Changing a minibinder for a lipocalin-like protein, round by round

The target is a lipocalin-like domain-containing protein from Burkholderiales.

Target sequence: MLMMAFASSANADQNLLGQWKSDSDISMRFNTERAKLDSKTALFLSQVMGHMTLTFTADAMTSELPDLETRTQEGRKRPLTGFRETHPYCVLGVASDSVAVKTVAAVTGRDTIIVYNFIGPDMLWVYAGGEDNSQSLHLREYYVRVKDVPQPETPKSAQP

Starting binder sequence: MPRSVEELARLAEEAAREKQARGAVRKAFVAPDGSAILLIFVFEDGRVEGLRLGESYSEEDFRRFAEALRERVRAEGLPITISEPDTFTARRL

Predicted structure:
Amino acid sequence: MLMMAFASSANADQNLLGQWKSDSDISMRFNTERAKLDSKTALFLSQVMGHMTLTFTADAMTSELPDLETRTQEGRKRPLTGFRETHPYCVLGVASDSVAVKTVAAVTGRDTIIVYNFIGPDMLWVYAGGEDNSQSLHLREYYVRVKDVPQPETPKSAQP
Amino acid sequence: MPRSVEELARLAEEAAREKQARGAVRKAFVAPDGSAILLIFVFEDGRVEGLRLGESYSEEDFRRFAEALRERVRAEGLPITISEPDTFTARRL
């Protein structure tokens, strides 16, 4: 009995650390199955989800969206200007599969609470139903951890 | 005068039951917000709702509240997970 160790609880706030990439296929599968989307909204989201990158360091989170060219149902190109924003964040609480975070919403400049919901160590999702919860769009955006790629040795060019 | 920790835990359980009746609550986080206690409810669909409970609570009060709420939720059989007590000393900016 002296050698029995307590199981340590997972530290979900350390699980946030690193880089995460939105996944269009996983997100849109959930959203088309579970959210009530009209065809215009579904088309728009299918072109945007998959492009966001989230990066968490110990003291800040960065959200990055590249410039995108979306298309309307009529086929008209609509450019979407990207952004890169970095804000401090505070972990409010940790559970075995989720972390609640307080940060500053880029759009409103007001404190907001975001919950990151983990599915294993390398996938999470966030509620993406919009800023006006009265519309109750039950959208999710799924993110997959971007694993560090080992720095490959750069091959030397062979000279004949 | 601020409510006792025990009265807060009873009120928080009542709030949890009310949220559960409106939609399945998957979990709740208990967090400090200055000298206030913040409950963060997470629904099964991912929506998040916060409830700011009274003011003028110490760190010890906060821990006791979180433990009391967790015990009440378990005893009443609510299908809600409360965050662990050691997570209530959240990092401060």

Nothing here is measured in an experiment; all structures and binding effects are computational predictions.

Round 1. What is your verdict on D45W+T89Q in the starting binder: a help, a hindrance, or neither for binding?

Prediction: a help, and this becomes the working design. Both positions lie in binder loops. D45 rests against target H138 alone, whereas W45 also reaches target F30 and R34 and hydrogen-bonds to R140 through a backbone group. A broad indole ring plausibly suits these aromatic and long-chain neighbours. Position 89 makes no lasting contact before or after, so tryptophan is the likelier cause, though the pairing leaves that unproven.

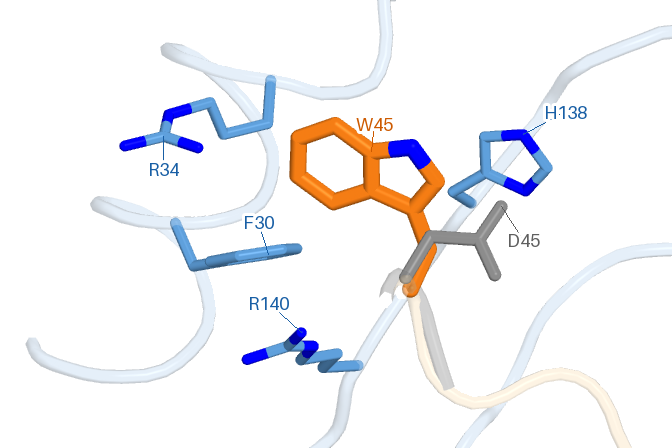
D45W beside target F30, R34, H138 and R140, with the old side chain gray, the new one orange and target residues blue. The close-ups each come from a single predicted structure, whose polar contacts are dashed; the discussion ignores those that don't recur across predictions.

Round 2. Is K27R expected to increase the working design's affinity for the target?

Prediction: yes, an increase is expected, and the change is carried forward. On the binder's first strand, K27 forms a salt bridge with target D97 and a hydrogen bond with S98. Arginine keeps the bridge, gives up the S98 bond and settles against target A95. Its longer, flat-tipped side chain may fit this spot better, since the charge is unchanged.

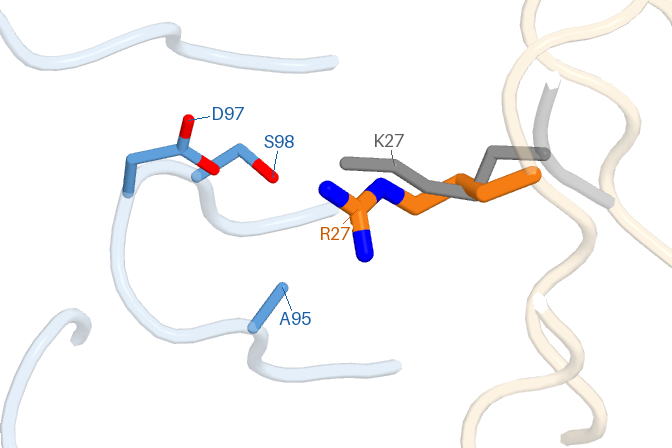
K27R with target A95, D97 and S98.

Round 3. R26Q+F29R: keep or toss, binding-wise?

Prediction: toss; binding worsens greatly. Both sit on the first strand. F29 covers target G93, V94, A95 and A100, a largely nonpolar patch whose small residues leave room for a ring. Arginine trades all that for a hydrogen bond to target S98. Glutamine loses R26's faint touch on target N117, and binder R47 loses its bond to the target's G130 backbone. Uncovering the patch seems the larger cost, but the changes are not separated.

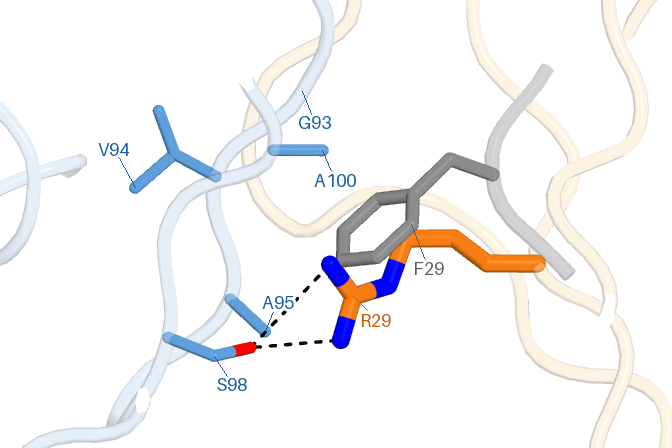
F29R with target G93, V94, A95, S98 and A100.

Round 4. Would you call G50V+G77N a help, a hindrance, or neither?

Prediction: a help, and both join the working design. G50, on the binder's third strand, has no side chain to offer the target; valine reaches target I113. Valine also favors strands, so it may steady the binder while adding hydrophobic contact. Loop position 77 stays clear of the target either way, and its share of the gain is unknown.

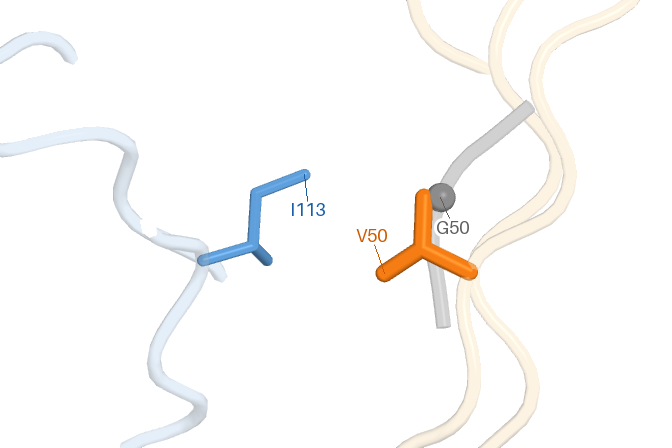
G50V with target I113.

Round 5. Should we expect F29K to raise affinity?

Prediction: no; a large decrease is expected. The first-strand ring that covers target G93, V94, A95 and A100 gives way to a lysine that only grazes A95. The binder moves, and its R27 loses hold of A95 too. This lone change shows that position 29 matters, probably because a thin, charged chain cannot cover the patch as a flat hydrophobic ring does.

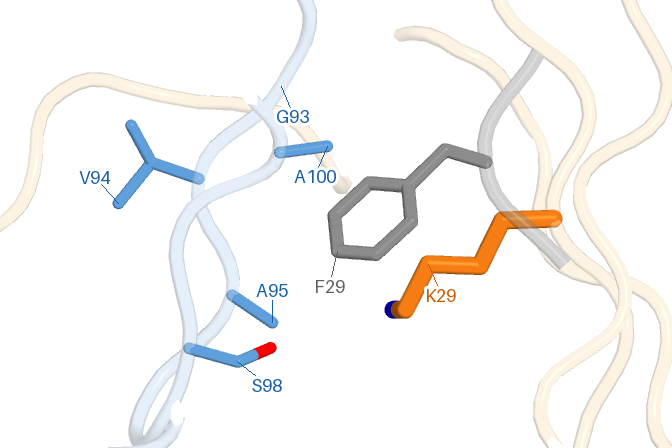
F29K with target G93, V94, A95, S98 and A100.

Round 6. For binding, is W45D+T87H one to keep or toss?

Prediction: toss; binding worsens. In its loop, W45 now lies against target H138 and hydrogen-bonds to it, besides making the backbone bond to R140. Aspartate retains contact with H138 but neither bond. The binder sits differently, and its R47 parts from target E131. Loop position 87 engages nothing before or after, which points toward the missing tryptophan.

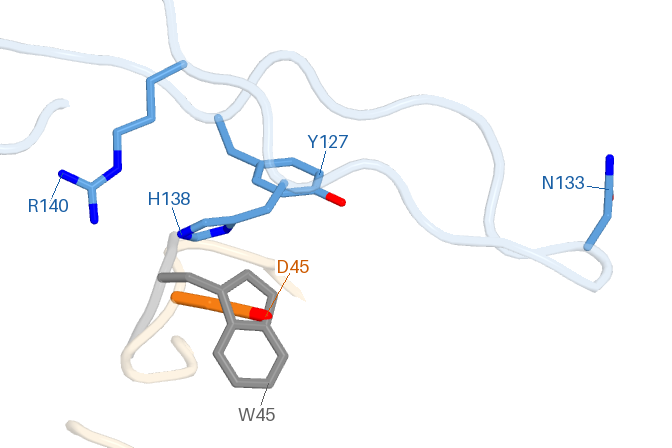
W45D with target Y127, N133, H138 and R140.

Round 7. How do you judge R27L+F29Q: help, hindrance, or neither?

Prediction: a large hindrance. On the first strand, leucine loses R27's salt bridge to target D97 and its contact with A95, while polar glutamine abandons the patch under F29. Neither finds a new partner. As the binder slips, its V42 leaves target V115 and its R47 leaves E131. Losing F29 could be enough, judging by round 5, so leucine's own cost is unclear.

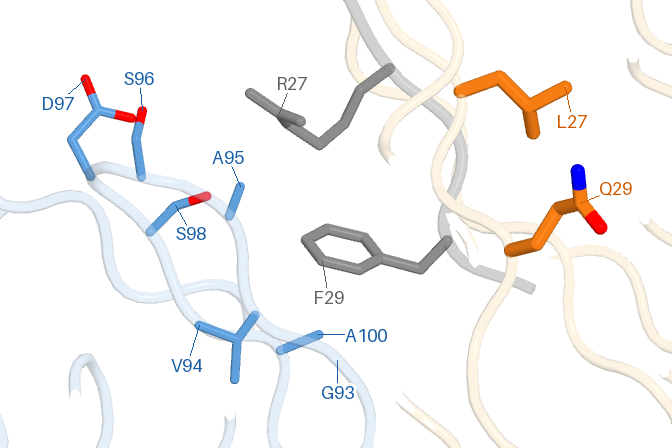
F29Q and R27L with target G93, V94, A95, D97 and A100.

Round 8. Is G34E+T87H expected to increase affinity?

Prediction: no; little change is expected, and the working design stays. Both are binder loop positions without a lasting target contact. Glutamate gains none, and histidine merely brushes target V94. The binder's placement changes, but neither side chain appears to find a useful partner.

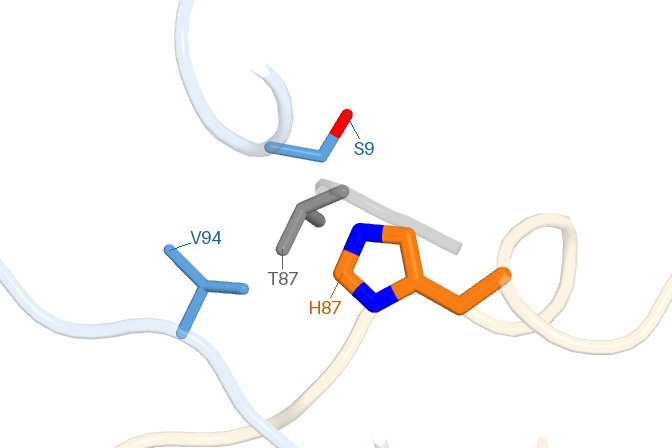
T87H with target S9 and V94, the old binder overlaid on the new pose.

Round 9. R27F+E44W: should binding make us keep it or toss it?

Prediction: toss; binding worsens greatly. Beforehand, first-strand R27 engages target A95 and D97, and loop residue E44 lightly touches target R140. With both aromatics in place, the binder cannot be positioned reliably, so no new contacts can be read. Phenylalanine cannot form the salt bridge and either ring might crowd the interface, but the cause remains open.

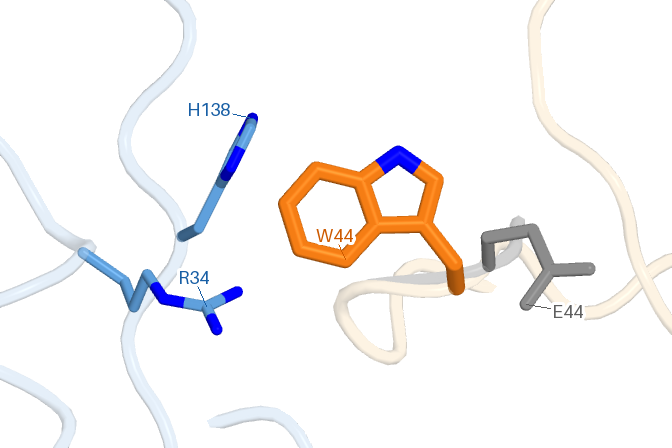
E44W with target R34 and H138.

Round 10. Your verdict on T87H alone: a help, a hindrance, or neither?

Prediction: neither, really, and it is not adopted. Neither threonine nor histidine holds on to the target from this loop. That sharpens round 6: since T87H does little alone, W45D is the likely source of the loss there.

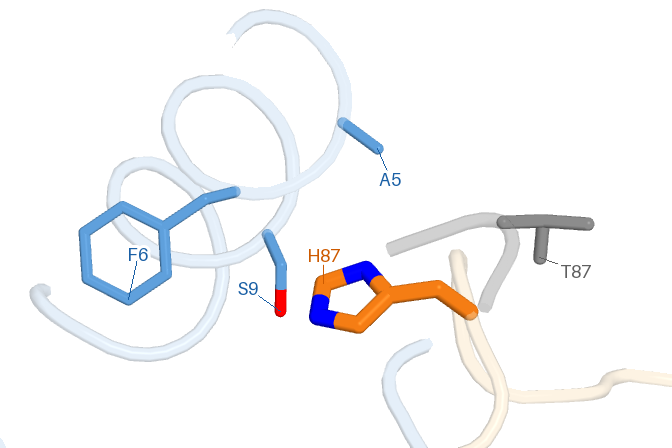
T87H with target A5, F6 and S9, the old binder overlaid on the new pose.

Round 11. Would you expect higher affinity from R52K?

Prediction: no; about the same is expected, so R52 stays. This third-strand position makes no lasting target contact with either residue. The charge is preserved, and without a partner the difference in shape presumably matters little.

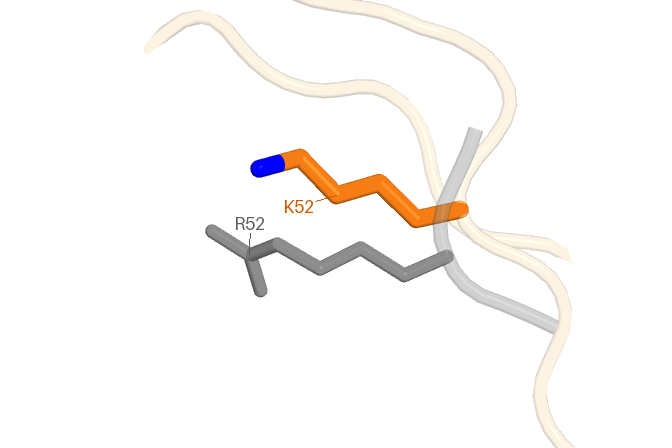
R52K, with no target residue near enough to be drawn.

Round 12. Keep or toss R22Y+R27L, as far as binding goes?

Prediction: toss; binding worsens greatly. R22, in the binder's first helix, just reaches target N133, and tyrosine does not. Leucine at 27 again loses target A95 and D97, and the binder is displaced. With F29 unchanged this time, suspicion falls on placing a hydrophobic residue beside the target's polar D97 and S98, although R22Y may contribute.

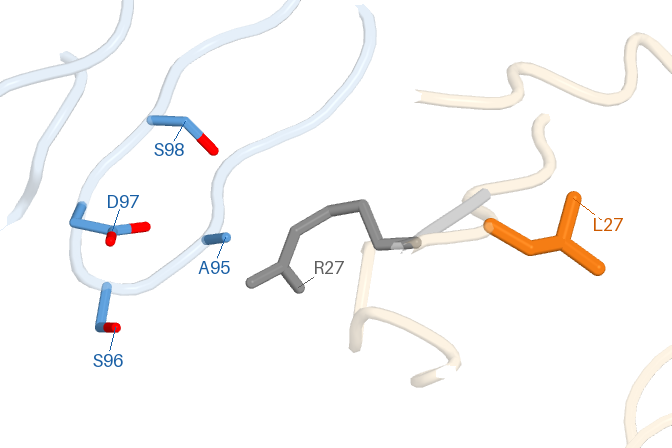
R27L with target A95, S96, D97 and S98.

Round 13. Is R26Y a help, a hindrance, or neither for binding?

Prediction: a hindrance, so R26 stays. In the current model, this first-strand arginine hydrogen-bonds to target N117, which tyrosine only skims. Binder R47 also loses contact with target E131. A flexible hydrogen-bond donor seems to suit this polar spot better than a rigid ring.

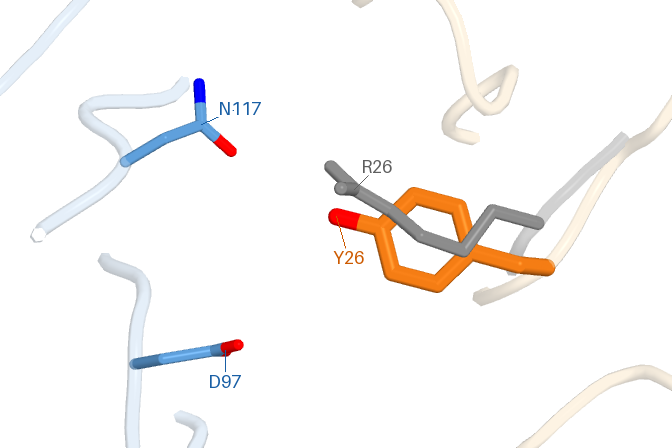
R26Y with target D97 and N117.

Round 14. Is an increase in affinity expected from W45D+V50G?

Prediction: no; a decrease is expected. Both positions revert to their starting residues. In the loop, aspartate still touches target H138 but loses the hydrogen bonds to H138 and R140; on the third strand, glycine cannot reach target I113. The binder moves, and its R47 leaves target E131. This agrees with rounds 1 and 4 without revealing what valine is worth alone.

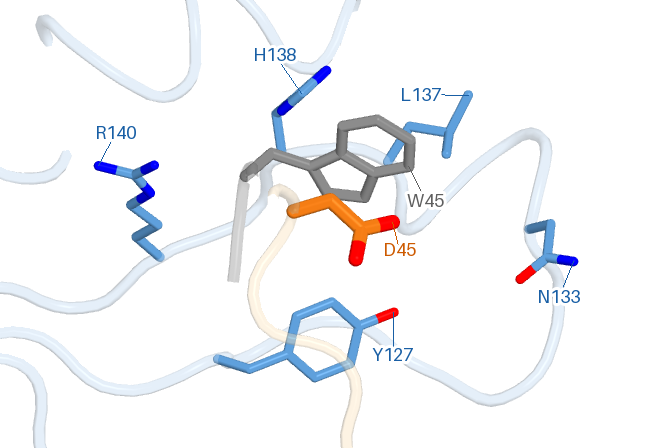
W45D with target Y127, N133, L137, H138 and R140.

Round 15. L93F: keep or toss, binding-wise?

Prediction: either; binding is essentially unaffected, and the working design retains leucine. At the binder's tail, L93 has no stable partner in the current model, while phenylalanine leans on target L17. An added contact brings no evident gain, perhaps because a chain end is too mobile to exploit it.

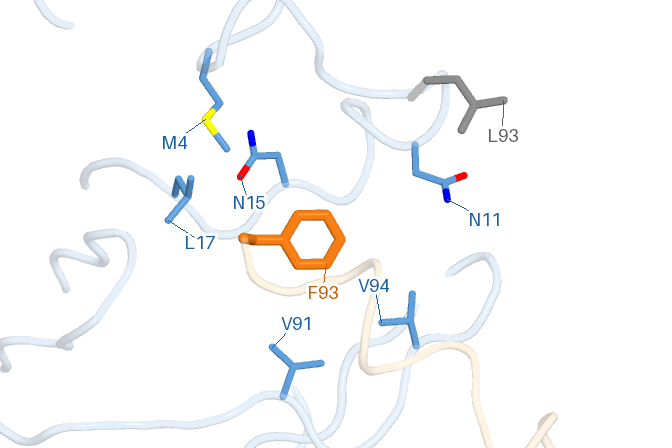
L93F with target L17, V91 and V94, the old binder overlaid on the new pose.

Round 16. What would you say of F29L+V42F: help, hindrance, or neither?

Prediction: a hindrance, and both are dropped. Of the target patch beneath F29, leucine reaches only G93. On the second strand, phenylalanine keeps V42's contact with target V115 and adds S98, but the binder repositions and its I40 loses target L92 and I113. Both changes stay hydrophobic, so shape probably matters too, though the blame cannot be divided.

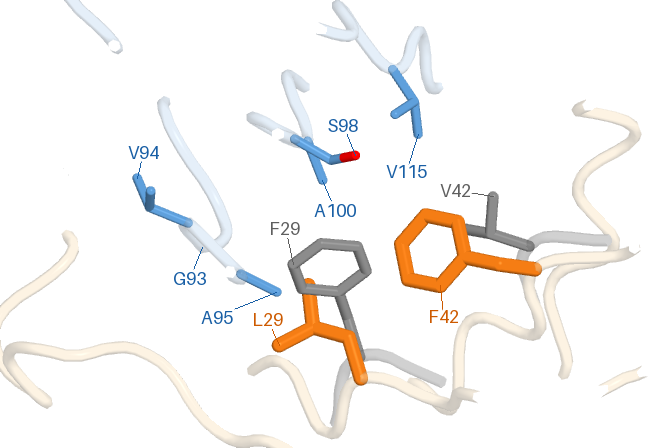
F29L and V42F with target G93, V94, A95, S98, A100 and V115.

Round 17. Is R47E+L93N expected to strengthen binding?

Prediction: no; little change is expected, and neither is carried forward. Third-strand R47 lies against target Y127 and E131 and hydrogen-bonds to the backbone of G130 and E131. Glutamate keeps only Y127, and the tail makes no lasting contact with leucine or asparagine. R47's bonds therefore seem dispensable, perhaps because water can replace them.

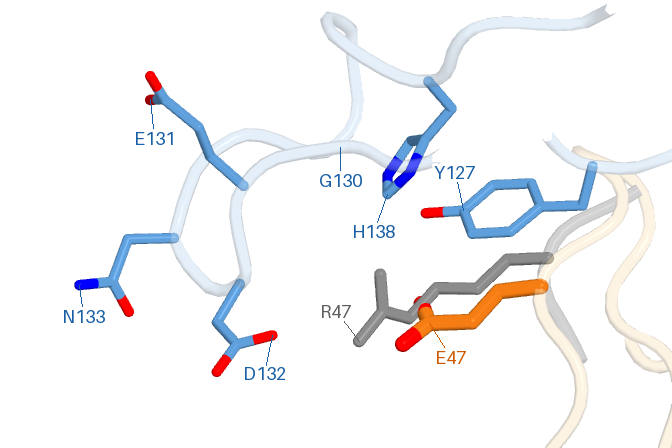
R47E with target Y127, G130 and E131.

Round 18. On binding grounds, do we keep or toss M1R+R27E?

Prediction: either; binding is about the same, and the working design stands. Position 1, at the binder's loose start, stays off the target. On the first strand, glutamate loses target A95 and the D97 salt bridge but hydrogen-bonds to S98. The binder resettles, bringing its L93 against target V91. These contacts may compensate, though they do not fully explain why a charge reversal beside D97 is tolerated. The bridge appears not to be essential.

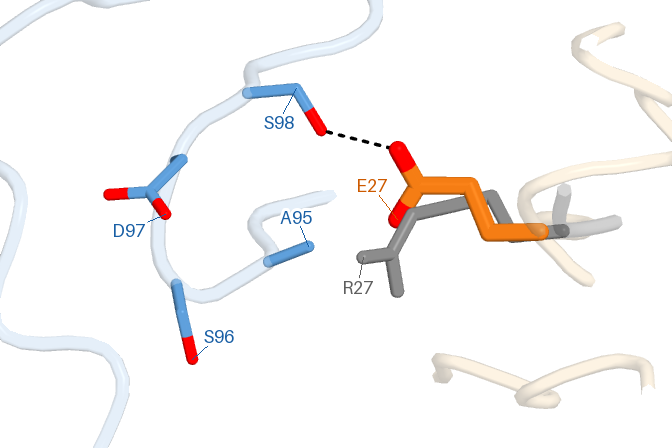
R27E with target A95, S96, D97 and S98.

The best design overall is the one from round 4, carrying K27R+D45W+G50V+G77N+T89Q. It is predicted to bind far better than the starting binder, with a confidently modelled interface.

Final binder sequence: MPRSVEELARLAEEAAREKQARGAVRRAFVAPDGSAILLIFVFEWGRVEVLRLGESYSEEDFRRFAEALRERVRAENLPITISEPDTFQARRL

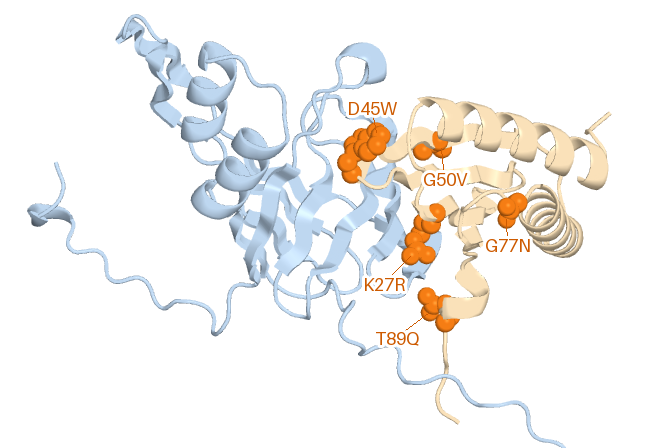
The final complex, with the target pale blue, the binder pale orange and side chains that differ from the start as orange spheres.

The predictions favor a binder that lays well-fitted hydrophobic side chains across the target's strands. The clearest need is F29, a flat ring over target G93, V94, A95 and A100. Around it, binder A31 and I40 meet target L92, I40 and V50 meet I113, and V42 and V48 meet V115. Nearby, the models prefer a large aromatic, W45, at target H138. V50 and W45 look useful, although neither is tested alone.

At the polar rim, the predictions favor R26 for target N117 and R27 for A95 and D97. Position 27 seems to tolerate other long polar residues, while every design with a hydrophobic residue there fares badly, always alongside a second change. Binder D33 pairs with target K102 but is untested, and R47 appears replaceable.

The models argue against charged or polar residues at 29, tyrosine at 26, aspartate at 45, and shrinking 29 while enlarging 42. Changes at 34, 52, 87 and the chain ends offer little predicted gain.